User: The target is a bacterial cupin domain-containing protein: MFLPTSTSHHFTSEFARKKQLLPEELSALVFSHGSMKLRYYAPQEEDRQIAHAQDELYIVISGSGFFEQNGKEHSFQPHDVIFVPAGVDHRFTNFTEDFATWVIFYGSPGGELKLS

The starting antibody Fv, with each chain numbered sequentially, is: VH: EVQLVESGGGLVQPGGSLRLSCAASGFTFSTRNMNWVRQAPGKGLEWVGEISLRAGIPTTHYAESVKGRFTISRDDSKNSLYLQMNSLKTEDTAVYYCARLRFGTNGPKNPSEGESPWGQGTTVTVSS VL: DIVMTQTPLSLSVTPGQPASISCKSSQSLLHSNGFTRLNWVLQKPGQSPQRLIYEVSKRDSGVPDRFSGSGSGTDFTLKISRVEAEDVGVYYCMQKQYLITFGQGTKLEIK

Co-folded model of the target and the binder:
Amino acid sequence: MFLPTSTSHHFTSEFARKKQLLPEELSALVFSHGSMKLRYYAPQEEDRQIAHAQDELYIVISGSGFFEQNGKEHSFQPHDVIFVPAGVDHRFTNFTEDFATWVIFYGSPGGELKLS
Amino acid sequence: EVQLVESGGGLVQPGGSLRLSCAASGFTFSTRNMNWVRQAPGKGLEWVGEISLRAGIPTTHYAESVKGRFTISRDDSKNSLYLQMNSLKTEDTAVYYCARLRFGTNGPKNPSEGESPWGQGTTVTVSS
Amino acid sequence: DIVMTQTPLSLSVTPGQPASISCKSSQSLLHSNGFTRLNWVLQKPGQSPQRLIYEVSKRDSGVPDRFSGSGSGTDFTLKISRVEAEDVGVYYCMQKQYLITFGQGTKLEIK
Repeated sequence: MFLPTSTSHHFTSEFARKKQLLPEELSALVFSHGSMKLRYYAPQEEDRQIAHAQDELYIVISGSGFFEQNGKEHSFQPHDVIFVPAGVDHRFTNFTEDFATWVIFYGSPGGELKLS
Repeated sequence: EVQLVESGGGLVQPGGSLRLSCAASGFTFSTRNMNWVRQAPGKGLEWVGEISLRAGIPTTHYAESVKGRFTISRDDSKNSLYLQMNSLKTEDTAVYYCARLRFGTNGPKNPSEGESPWGQGTTVTVSS
Repeated sequence: DIVMTQTPLSLSVTPGQPASISCKSSQSLLHSNGFTRLNWVLQKPGQSPQRLIYEVSKRDSGVPDRFSGSGSGTDFTLKISRVEAEDVGVYYCMQKQYLITFGQGTKLEIK
């Protein structure tokens, strides 16, 4: 029988907001399970992140602004979900100072394989 | 354009209290961090504190010299920032500025959002 | 708190000559998000402070290119290649690694 030894599988944005950012981190790790990492991201100035090896989802908590990927730009608002395939350059721009988002990294490096 | 206007300064005795206000216009106040900075006569700038937004929740931080005595608050419906000063000391005598203290930009689409404006200041004199 | 130490505290310069102001922090200003949050602020006589330089070396809009900022870690410098009469005032470095602190200020005067 495999029960998680962790006592919590429910994470509030307030809990995540209070997590201490480790040295060299851009976002705070909230929870990890296998390949999946749930993080909290709240940049104040320019978003300087680079492309990641895993697929990722953003789930906007607060704030508004613009999101760029694949040469395209779309506005975002709270509760929007944004998918970014592994290896794709992306960037939040012109966002409000209360901007915060969940980010979920998951799956194999290079992303999910297609069956052809 | 962008304006920050302080008010509420005056003469007060040591141990007294005073509340400063800062009226903001020309930018979206409700989504922006705000700061208080003071300057004693003939002296340099001293940061007093900030009210920042984290997931839309106001969070305050203070300089050690004022912690426990000063309280920063905001009222977004009035585009206003406040500084409640209690247990005032003679060394609190200064011009008090409200300001947006930005250390970078996050894009060019609205240049006024990347500005770091200061108000004109309001004078607080603590003397017996 | 991170202490910011400016030198010199006062500077008297003949117009057209260069000026240099040093700012040293008590701790490294490298930040985990890849920024160095170090600004230079000018307060002209009778005016409120205004930002000149952000992120160590980036000039604000309308700031002449005779102003330049440089440095890293704990040592930062503001240079004015040719001082003009309009440059008089008090220059402050300021940082936000955690809480905000200012240097003591450097008063620039014209000889």

Expert: All structures and binding effects described here are predicted rather than measured.

User: What does heavy-chain N33H + light-chain N33V do?

Expert: It is expected to hurt binding. Heavy-chain N33 hydrogen-bonds to target Q44 and, through its backbone, to E97, while light-chain N33 rests against target L26. The mutant cannot be placed reliably, so its contacts are unknown. The starting design remains the template.

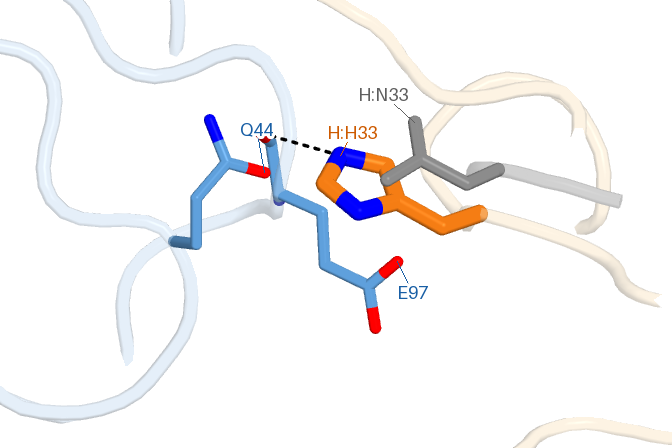
Heavy-chain N33H beside target Q44 and E97, with the old side chain gray, the new one orange and target residues blue. Throughout, dashed lines are the polar contacts of just the one model drawn; the discussion ignores those that don't recur across predictions.

User: What about heavy-chain T31K + R54E + G107S?

Expert: Predicted affinity is higher, and this becomes the template. Heavy-chain K31 turns a packing contact with target D98 into a salt bridge, and E54 pairs with target R17 where arginine previously met arginine. Heavy-chain position 107 only grazes target N94 either way. Charge pairing may contribute, but no mutation is isolated.

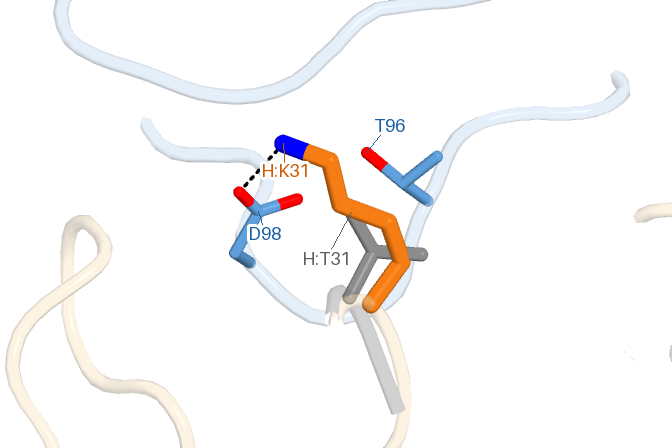
Heavy-chain T31K with target T96 and D98.

User: And heavy-chain A55G?

Expert: The modelled interaction gets stronger, so G55 is kept. This CDR-H2 alanine only brushes the target around S62 and D98, whereas glycine makes a backbone hydrogen bond to S62. Heavy-chain N33 also gains packing against target E97. Removing the methyl group probably lets the loop settle more closely.

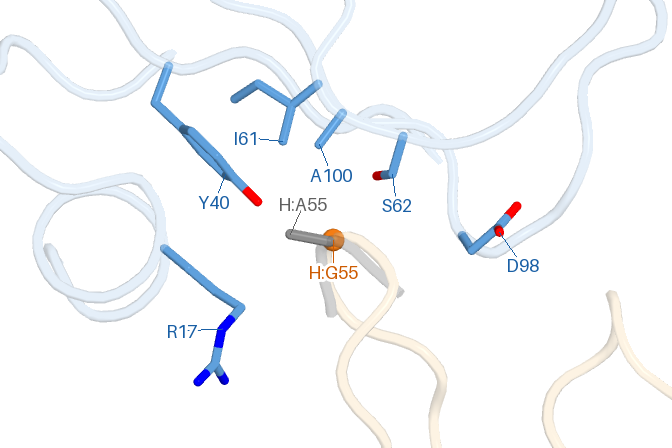
Heavy-chain A55G among target R17, Y40, S62, D98 and A100.

User: How does heavy-chain K31Q + G104D + light-chain S32R fare?

Expert: Predicted affinity is much lower, and the template stands. Heavy-chain Q31 loses the salt bridge to target D98. Heavy-chain D104 hydrogen-bonds to the target's E46 backbone but presses against E45, where like charges may repel. Light-chain R32 trades contact with target E24 and a bond to the E25 backbone for packing against L21 and E25. Any of these could contribute.

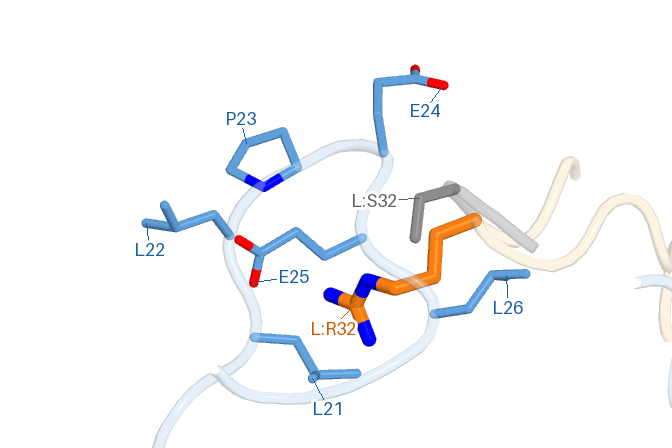
Light-chain S32R alongside target L21 through L26.

User: What happens with heavy-chain E54R + T105S + light-chain R37Y?

Expert: This is expected to help, and all three mutations enter the template. Heavy-chain R54 gives up the salt bridge to target R17, instead bonding to its backbone and touching A42. Light-chain Y37 replaces a salt bridge to target E45 with packing against E45 and E46.

In CDR-H3, T105 had a backbone bond to target E46. S105 bonds to E46 through both side chain and backbone, and the backbones of heavy-chain F103, G104 and S105 now engage target E45. These bonds plausibly outweigh the lost salt bridges, which include those from heavy-chain R100 and R102 to target E97.

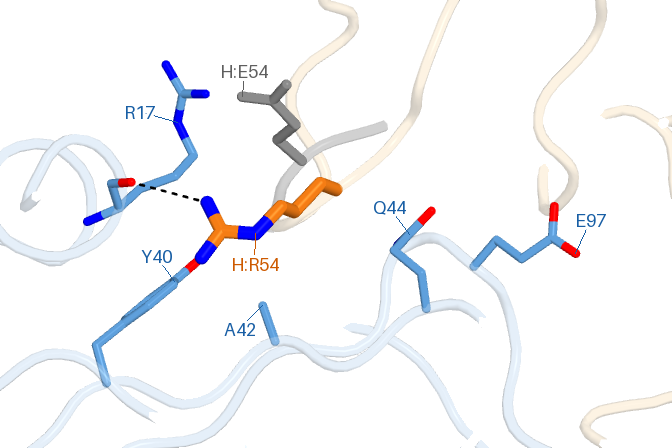
Heavy-chain E54R near target R17, Y40 and A42.

User: Does light-chain G34S change anything?

Expert: Predicted affinity is essentially unchanged, so the template keeps G34. Its backbone hydrogen bond to target R48 gives way to a glancing contact, suggesting that this CDR-L1 bond adds little.

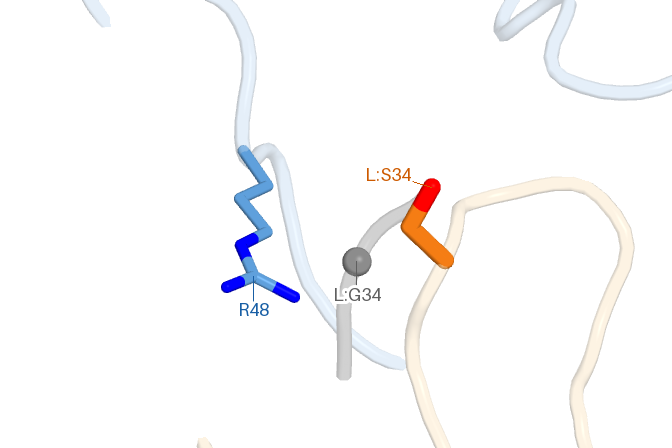
Light-chain G34S next to target R48.

User: What about heavy-chain N106S + S107G + K109L?

Expert: The modelled interaction gets much weaker, and the mutant is set aside. Heavy-chain N106 bonds to the target backbone at Q44, E45, N94 and F95, while the shorter serine only skims N94. Heavy-chain G107 loses a backbone bond to target N94, and L109 still touches N94 but loses target F66 and the E73 salt bridge. Stripping these polar contacts from CDR-H3 is the likely cost.

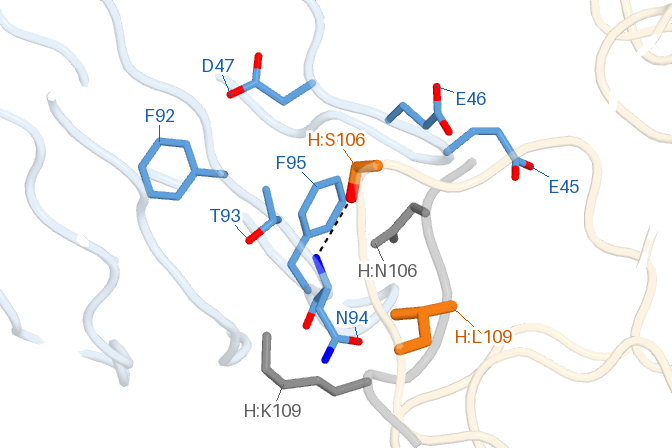
Heavy-chain N106S + K109L with target E45, N94 and F95.

User: And heavy-chain L53F + S105H?

Expert: That pair is expected to hurt considerably, leaving the template as it is. Heavy-chain L53 lies against target D98, and S105 bonds to target E45 and E46. The larger rings may not fit, but there is no dependable model of the complex to confirm that.

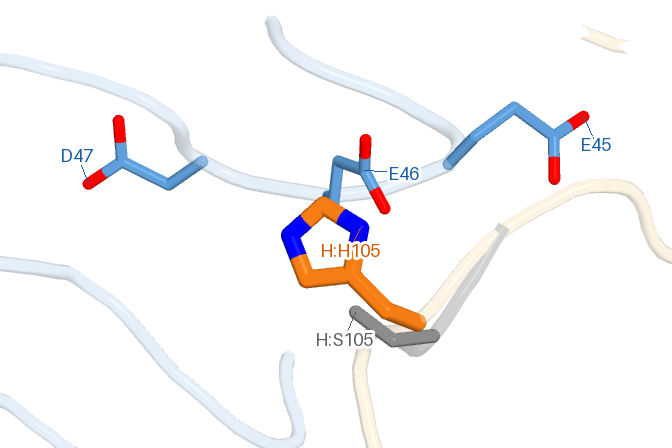
Heavy-chain S105H, overlaid on the template's pose, near target E45, E46 and D47.

User: How does heavy-chain I57W + S105Y + N106L compare?

Expert: Predicted affinity is lower, so none is kept. Heavy-chain W57 retains contact with target R17 and adds E14. However, heavy-chain Y105 and L106 lose their predecessors' hydrogen bonds and scarcely reach the target. Leucine resembles asparagine in size but lacks its amide, and the extra tryptophan contact apparently cannot compensate.

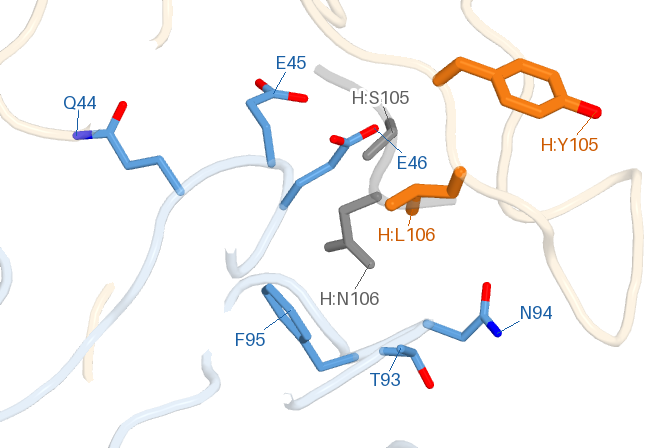
Heavy-chain S105Y + N106L with target Q44, E45, E46, N94 and F95.

User: What does heavy-chain K31V + S107G do?

Expert: The modelled interaction gets stronger, making this the template. Heavy-chain V31 exchanges the salt bridge to target D98 for packing, keeping the T96 contact and E97 backbone bond. Heavy-chain G107 preserves the backbone bond to target N94. Elsewhere, light-chain S32 gains a backbone bond to target E24 and light-chain E55 a salt bridge to target R48, though light-chain K58 brings a like charge near R48. The local contacts alone do not explain the gain.

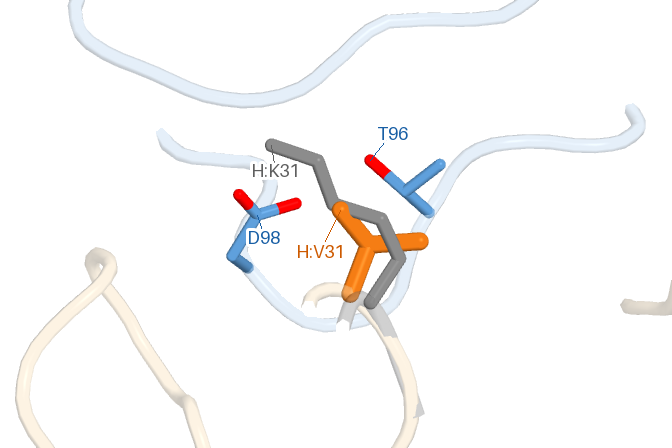
Heavy-chain K31V beside target T96 and D98.

User: What about heavy-chain G56N + F103Y?

Expert: Predicted affinity is far lower, and the template stays. Heavy-chain G56 makes a backbone bond to target D98, while F103 both touches and backbone-bonds to target E45. Added atoms could disturb either loop, but the mutant's placement is too uncertain to tell.

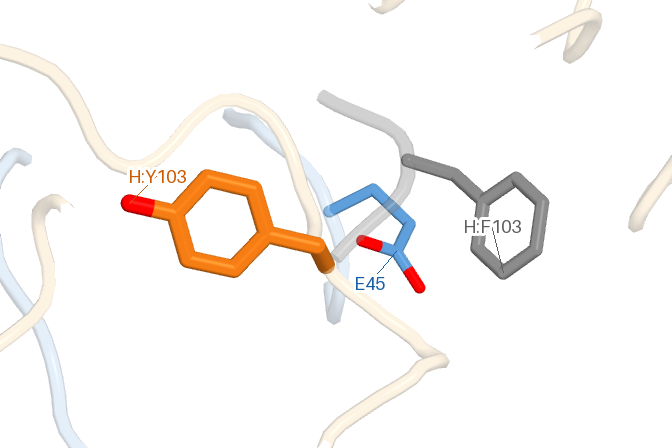
Heavy-chain F103Y, superimposed on the template's pose, beside target E45.

User: And heavy-chain L53D + light-chain Y37R + E55K?

Expert: This is expected to hurt badly and is not carried forward. In the template, heavy-chain L53 touches target D98, while light-chain Y37 and E55 meet target E45 and R48, respectively. No reliable binding geometry emerges, but aspartate beside D98 and lysine beside R48 could both be repelled.

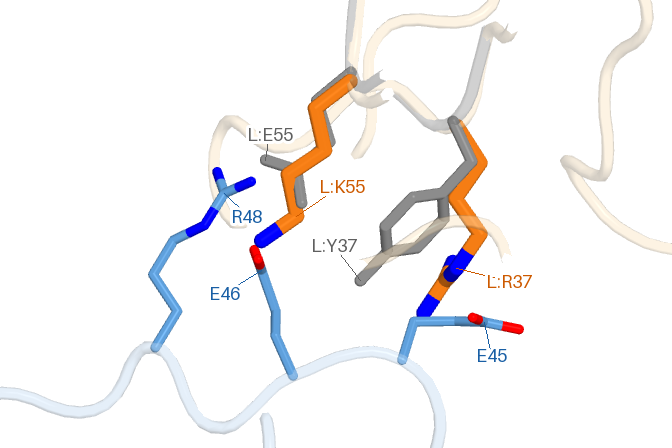
Light-chain Y37R + E55K, overlaid on the template's pose, with target E45, E46 and R48.

User: What happens with heavy-chain N33V + R102G + P108E?

Expert: The modelled interaction becomes far weaker, so the template holds. The antibody shifts: heavy-chain V33 meets target E45 instead of Q44 and E97, and heavy-chain V31 and L53 lose target D98. Heavy-chain positions 102 and 108 make only marginal contact before and after. Losing the asparagine may drive the shift, though altered CDR-H3 shape could too.

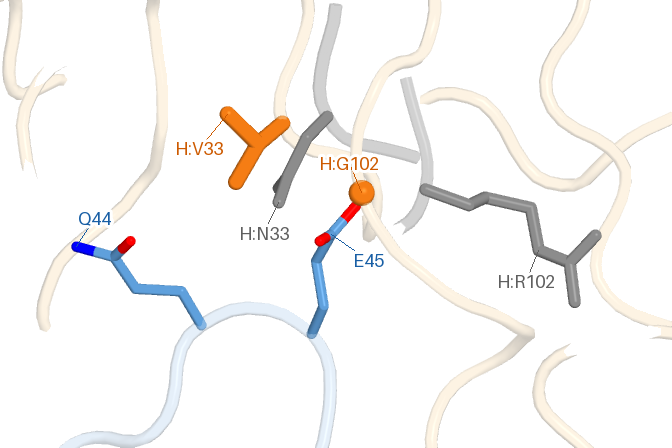
Heavy-chain N33V + R102G near target Q44 and E45, with the template overlaid on the mutant's pose.

User: How does heavy-chain N33S + I57E fare?

Expert: Predicted affinity is much lower, and neither mutation is adopted. Heavy-chain S33 keeps the backbone bond to target E97 but loses the packing there and the Q44 hydrogen bond. Heavy-chain E57 touches target R17 as isoleucine does, without forming a salt bridge. Light-chain S32 also loses its bond to target E24. This again suggests that heavy-chain N33 matters, although it never changes alone.

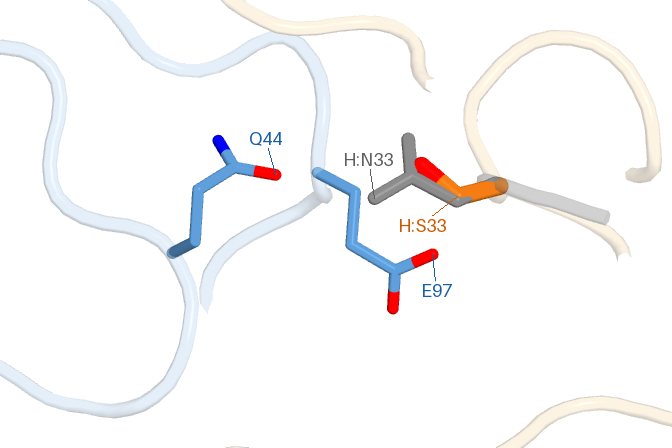
Heavy-chain N33S with target Q44 and E97.

User: Which design is best overall?

Expert: The current template, whose predicted affinity is far higher than the start's. It carries heavy-chain T31V + A55G + T105S + light-chain R37Y, with heavy-chain R54 and G107 as in the start.

Its sequence is: VH: EVQLVESGGGLVQPGGSLRLSCAASGFTFSVRNMNWVRQAPGKGLEWVGEISLRGGIPTTHYAESVKGRFTISRDDSKNSLYLQMNSLKTEDTAVYYCARLRFGSNGPKNPSEGESPWGQGTTVTVSS VL: DIVMTQTPLSLSVTPGQPASISCKSSQSLLHSNGFTYLNWVLQKPGQSPQRLIYEVSKRDSGVPDRFSGSGSGTDFTLKISRVEAEDVGVYYCMQKQYLITFGQGTKLEIK

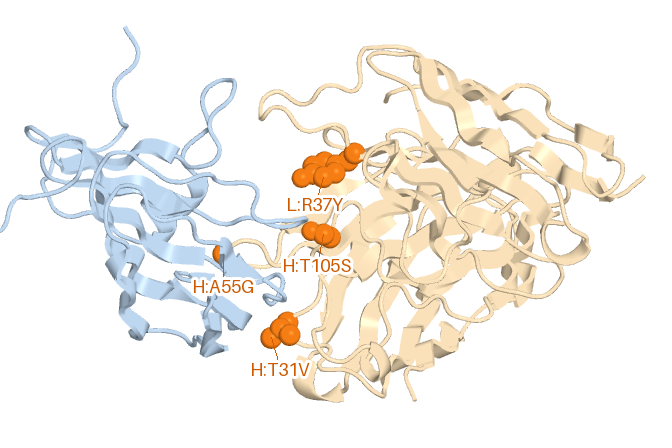
The whole complex, with the target pale blue, the antibody pale orange and side chains that differ from the start as orange spheres.

User: What does this target want from a binder?

Expert: The predictions favor close hydrogen bonding to two acidic target loops, Q44 to E46 and N94 to D98. On the heavy chain, that means asparagines at 33 and 106, a small polar serine at 105, and glycines at 55, 56, 104 and 107, whose backbones meet the target. Among the gains, only heavy-chain A55G is isolated, so the other preferences are inferred from combinations.

Around those bonds, the predictions favor nonpolar or aromatic packing: heavy-chain V31 and L53 against target D98, and heavy-chain F103 and light-chain Y37 against target E45. They also favor keeping heavy-chain K109 paired with target E73 and light-chain E55 with target R48, though several other salt bridges appear dispensable. They disfavor combinations that put rings at heavy-chain 105, add acids at heavy-chain 53 or 104, or replace heavy-chain N33 or N106.